The target is a DUF2237 domain-containing protein from Dikarya.

Target sequence: MDRPLNVFGRPLGQCGTDPVTGFYRDGYCNTGPADGGSHTVAAVVSRKWLEFSASKGNDLRPILSEGCSWCLCVSRWKQSLDAYRRGELPKEGVPKVKLEATHQRALDVVSLEDLKGFALDDAGGRSAAQDPALGGPIR

Starting minibinder: DQRRRDLREALRLVREIMRIFRGDREIQAVLRAIATADTPDPRFVVDNLREILAEARSRSPAEIRAMLKDLLGRIDQ

All structures and binding effects described here are computed predictions, not measurements.

The first variant carries A33K, in the binder's second helix, and its predicted binding is far weaker than that of the starting design, which remains the parent. A33 rests against target D59 and P62, whereas the lysine variant has no reliable bound pose. A long, charged side chain probably does not fit here.

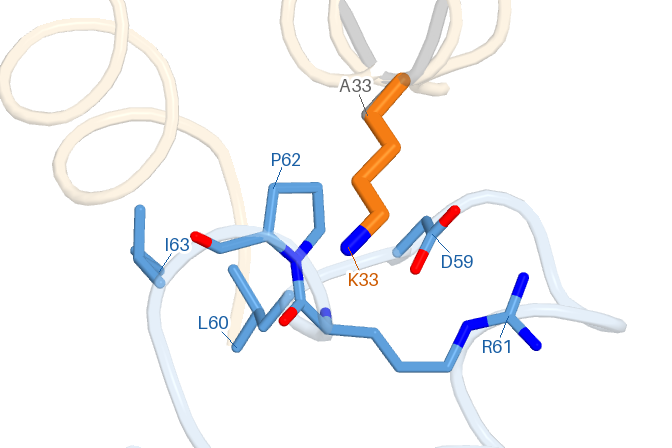
A33K laid onto the parent's pose near target D59 and P62, with the old side chain gray, the new one orange and target residues blue. Throughout, dashed lines are the polar contacts of just the one model drawn; the description keeps to bonds found in a majority of the models.

Combining D70W and G73W in helix 4 with Q77L at the C-terminus gives a variant far inferior by the score. In the parent, D70 forms a salt bridge with target R25, the G73 backbone hydrogen-bonds to the same arginine, and Q77 grazes the target. The variant cannot be placed with confidence. Two tryptophans may crowd the interface, but no single edit can be blamed.

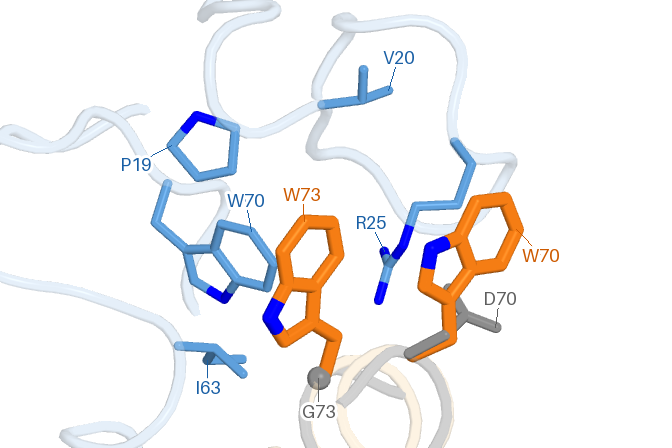
G73W and D70W laid onto the parent's pose near target R25, I63 and W70.

With A37W, in the loop after helix 2, predicted binding is weaker. The alanine only brushes target G57, and tryptophan leaves the pose uncertain. Its broad, rigid ring may be hard to accommodate.

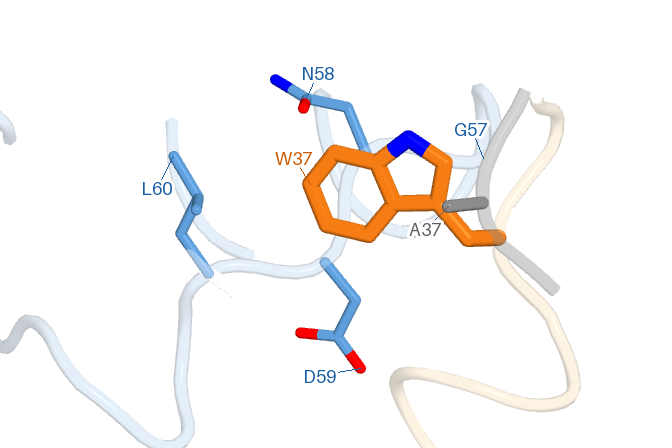
A37W beside target G57, N58, D59 and L60.

The neighboring edit D38G is inferior by the score. D38 lies against target G57, and their backbones share a hydrogen bond. Glycine could make that bond too, yet no dependable pose emerges, perhaps because the loop loses side-chain contact and becomes more flexible.

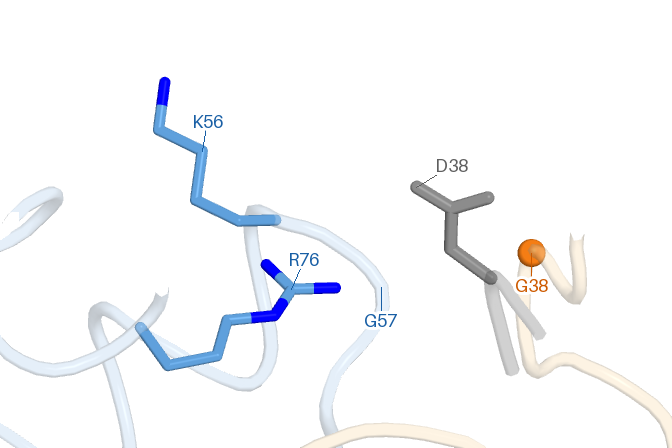
D38G with target K56, G57 and R76.

R74E, in helix 4, weakens predicted binding. R74 packs against target R25 despite their shared positive charge. Glutamate would offer a complementary charge, but the variant finds no convincing pose. The packing of the longer arginine may matter more than the repulsion.

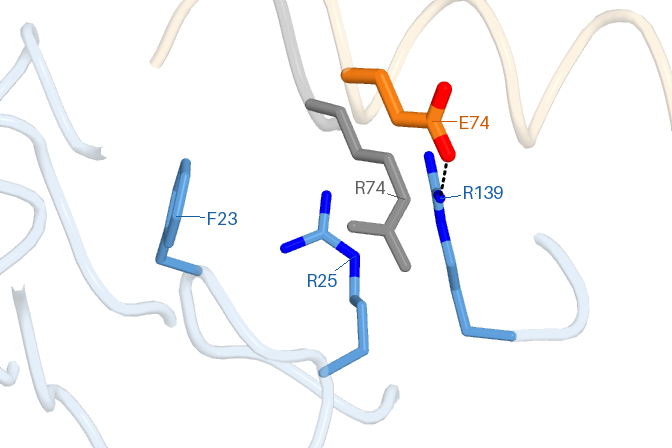
R74E with target F23, R25 and R139.

Predicted binding is far weaker with K69L, also in helix 4. The lysine leans on target I63, and with leucine the binder's placement becomes uncertain. A hydrophobic neighbor need not favor leucine, whose branched shape may substitute poorly for lysine's flexible chain.

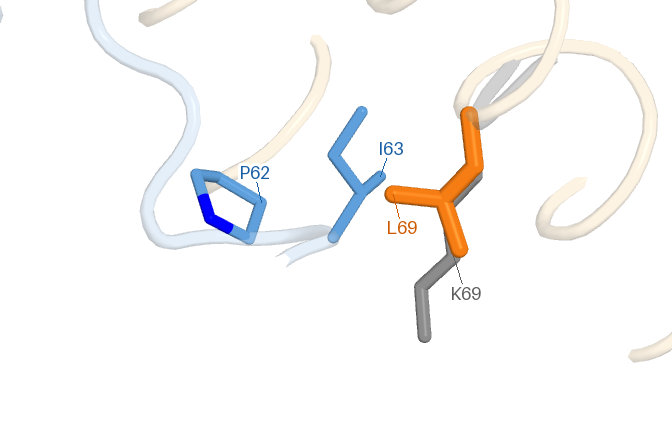
K69L laid onto the parent's pose beside target P62 and I63.

L72I, one turn along the helix, is inferior by the score. Leucine contacts target P62, while isoleucine contacts target I63 instead. Both are hydrophobic and equal in size, so the cost probably comes from branching closer to the backbone.

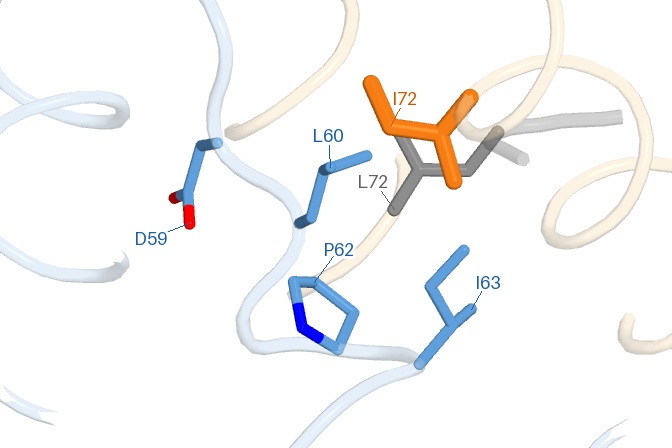
L72I among target D59, L60, P62 and I63.

The next variant combines E16R in helix 1, N48S in helix 3 and D76G in the C-terminal tail, and predicted binding is far stronger. Positions 16 and 48 make no lasting target contact before or after. D76 only skims target H39 and C73, whereas G76 hydrogen-bonds to H39 through its backbone. Binder L72 also gains packing against target L60 and I63. Glycine plausibly lets this end of the binder settle closer, although its effect is not isolated. All three edits pass into the new parent.

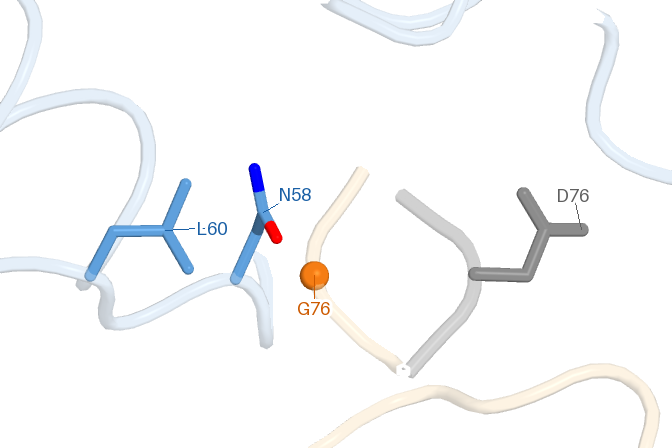
D76G near target N58 and L60, with the old binder laid onto the new pose.

G73A, in helix 4, is superior by the score and is carried forward. The glycine's backbone hydrogen bond to target R25 gives way to alanine packing against target W70, and binder D70 loses its salt bridge with R25. A methyl group against an aromatic ring, together with alanine's preference for helices, seems to outweigh those polar contacts.

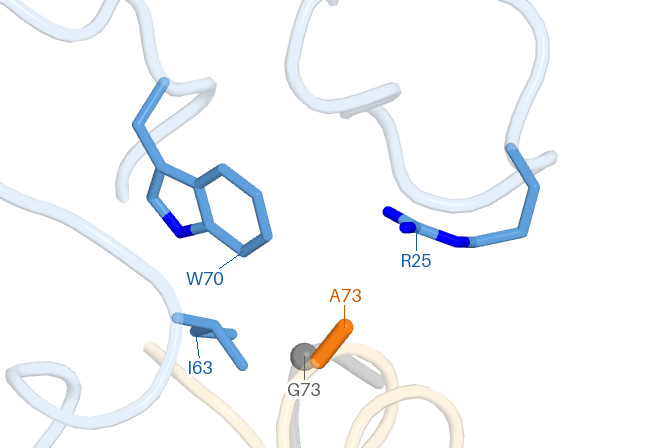
G73A with target R25, I63 and W70.

L72Y makes predicted binding far weaker. L72 now nestles among target L60, P62 and I63, and the tyrosine variant has no trustworthy pose. Taken with L72I, this suggests a hydrophobic patch that selects for leucine's size and shape.

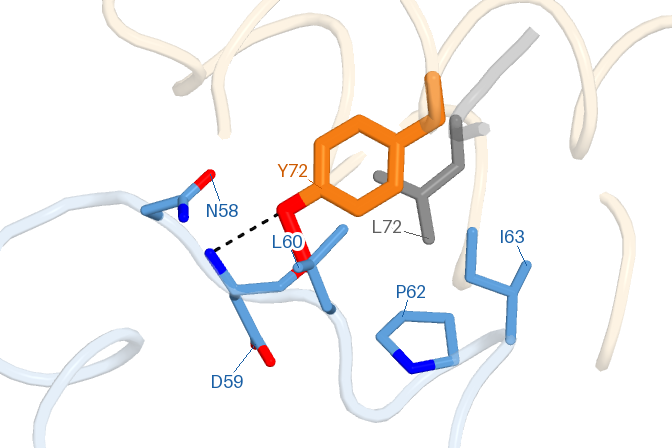
L72Y near target L60, P62 and I63.

With the loop edit A37M, predicted binding is stronger, and this variant becomes the parent. Where alanine scarcely reaches target G57, methionine packs against target N58. Its slender, flexible chain can presumably adapt to a surface that tryptophan cannot.

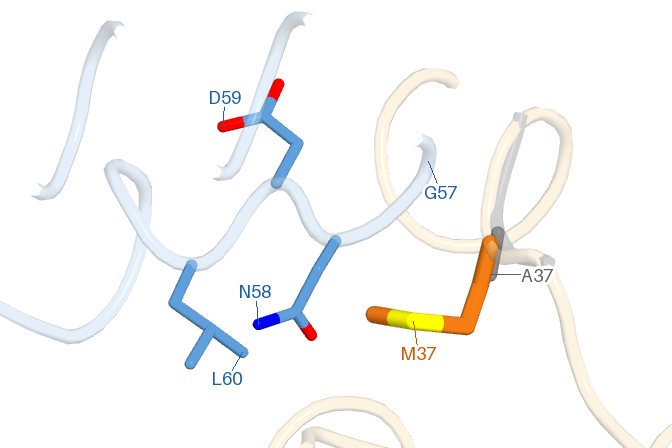
A37M beside target G57, N58, D59 and L60.

M37S, at the same position, is inferior by the score. Serine gives up the packing against target N58 and has only a glancing contact with target G57. It appears too short to do methionine's job.

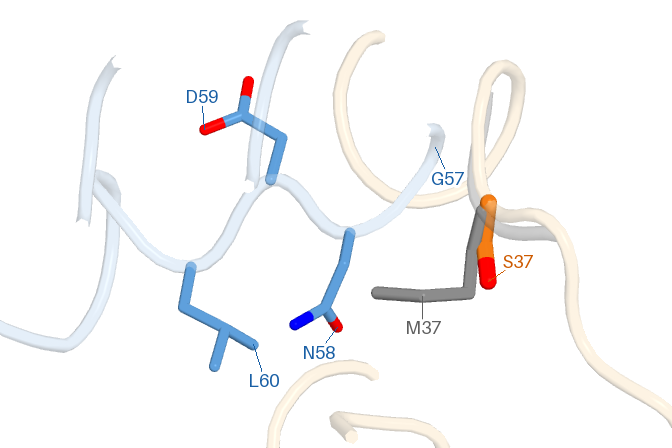
M37S beside target G57, N58, D59 and L60.

A29L, in helix 2, leaves predicted binding essentially unchanged and is not kept. Both residues have only marginal contact with target P62, so the added hydrophobic bulk apparently finds little to pack against.

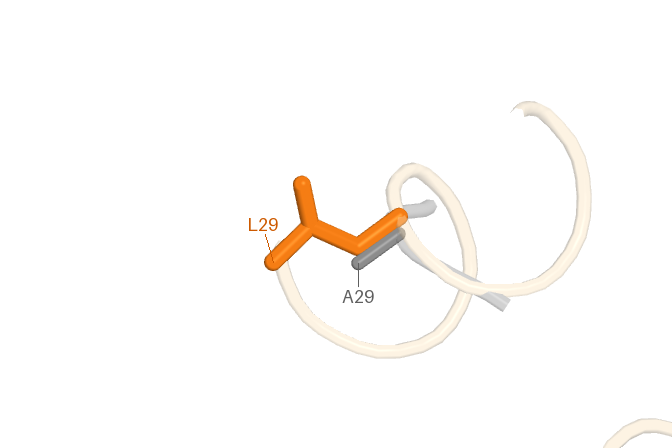
A29L, with no target residue close enough to be drawn.

Together, L11K in helix 1, V30I in helix 2 and D38G in the loop give weaker predicted binding. Position 11 has no steady contact with the target in either form. V30 packs against target P62, which I30 merely grazes. G38 keeps the backbone hydrogen bond with target G57, but loses both the packing there and the salt bridge that D38 makes with target R76 in this parent. The result agrees with D38G alone, though the other edits may contribute.

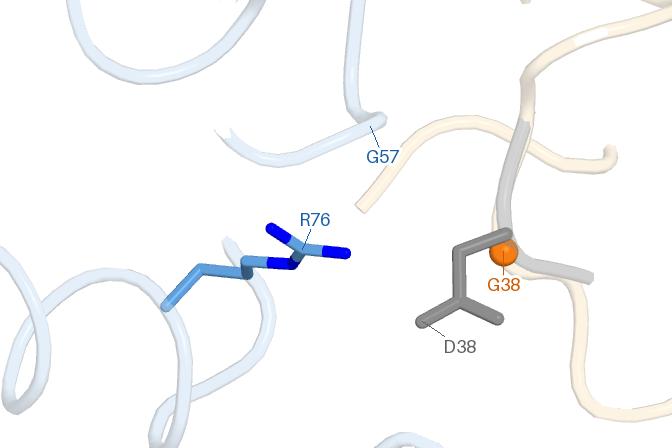
D38G with target G57 and R76.

A variant with E26A and V30L in helix 2 and M37Q in the loop is inferior by the score. Neither residue at position 26 engages the target consistently, and L30 meets target P62 as valine does. Q37 replaces methionine's packing against target N58 with a hydrogen bond. That may be a poor trade, since a polar group must shed water to bond, but the edits cannot be separated here.

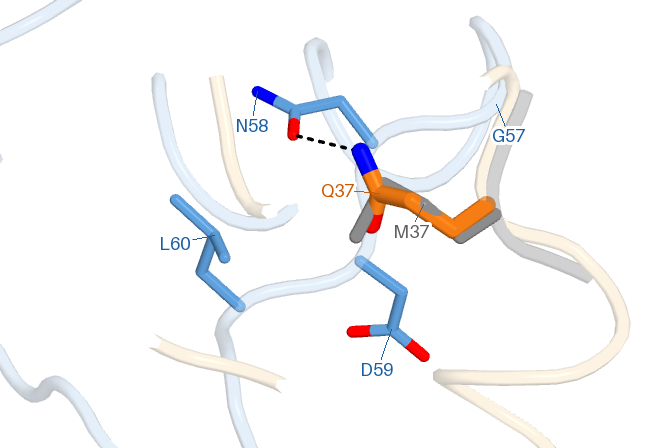
M37Q beside target G57, N58, D59 and L60.

For D38L, predicted binding is far weaker. Aspartate supplies packing and a backbone hydrogen bond at target G57, plus the salt bridge to target R76, while leucine holds no stable target contact. As with glycine, the result suggests that a short, acidic side chain helps anchor this loop.

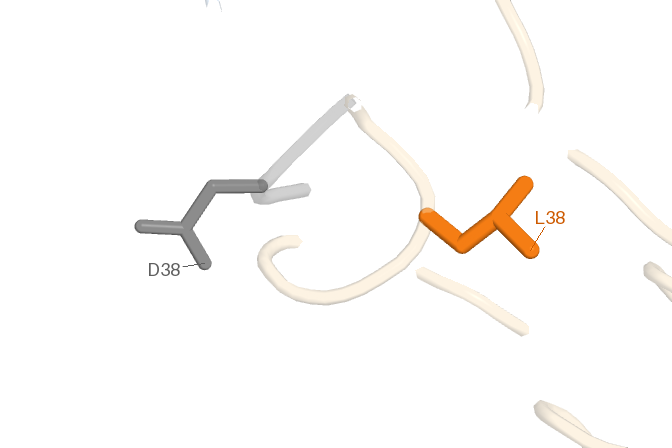
D38L, with the old binder laid onto the new pose and no target residue close enough to be drawn.

The best design carries E16R, A37M, N48S, G73A and D76G. Its interface is modelled with confidence, and its predicted binding is far stronger than that of the starting design.

Final minibinder: DQRRRDLREALRLVRRIMRIFRGDREIQAVLRAIATMDTPDPRFVVDSLREILAEARSRSPAEIRAMLKDLLARIGQ

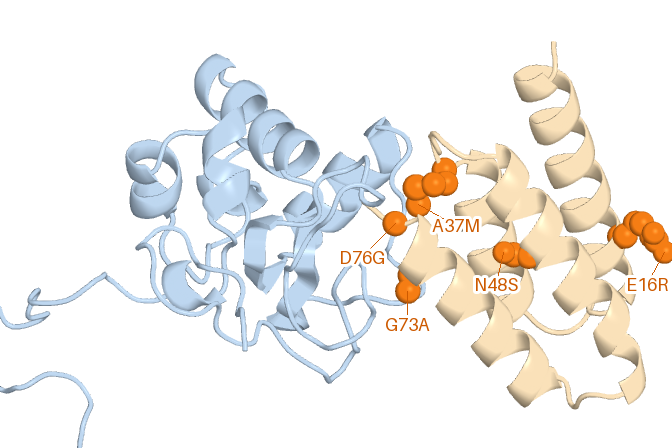
The final complex, with the target pale blue, the binder pale orange and side chains that differ from the start shown as orange spheres.

The predictions favor a binder that covers the target loop from G57 to I63 with closely fitting side chains. Leucine at binder position 72 meets target L60, P62 and I63. Around it, binder V30 and the small A33 rest on P62, and binder K69 lies against I63. Alanine at 73 suits target W70, and arginine at 74 is preferred to glutamate even beside target R25.

In the binder's loop, the predictions favor flexible methionine at 37 against target N58, and aspartate at 38 to engage target G57 and R76. In the tail, glycine at 76, tested only alongside E16R and N48S, offers its backbone to target H39. Binder Q77 ends up hydrogen-bonded to target N58, C73 and R76.

The edits to avoid, by these predictions, are lysine at 33, large rings at 37 or 72, a short side chain at 37, leucine at 69, isoleucine at 72 and loss of the aspartate at 38. Paired tryptophans at 70 and 73 are also disfavored, at least together with Q77L. At this site, shape appears to count for more than added bulk or hydrophobicity.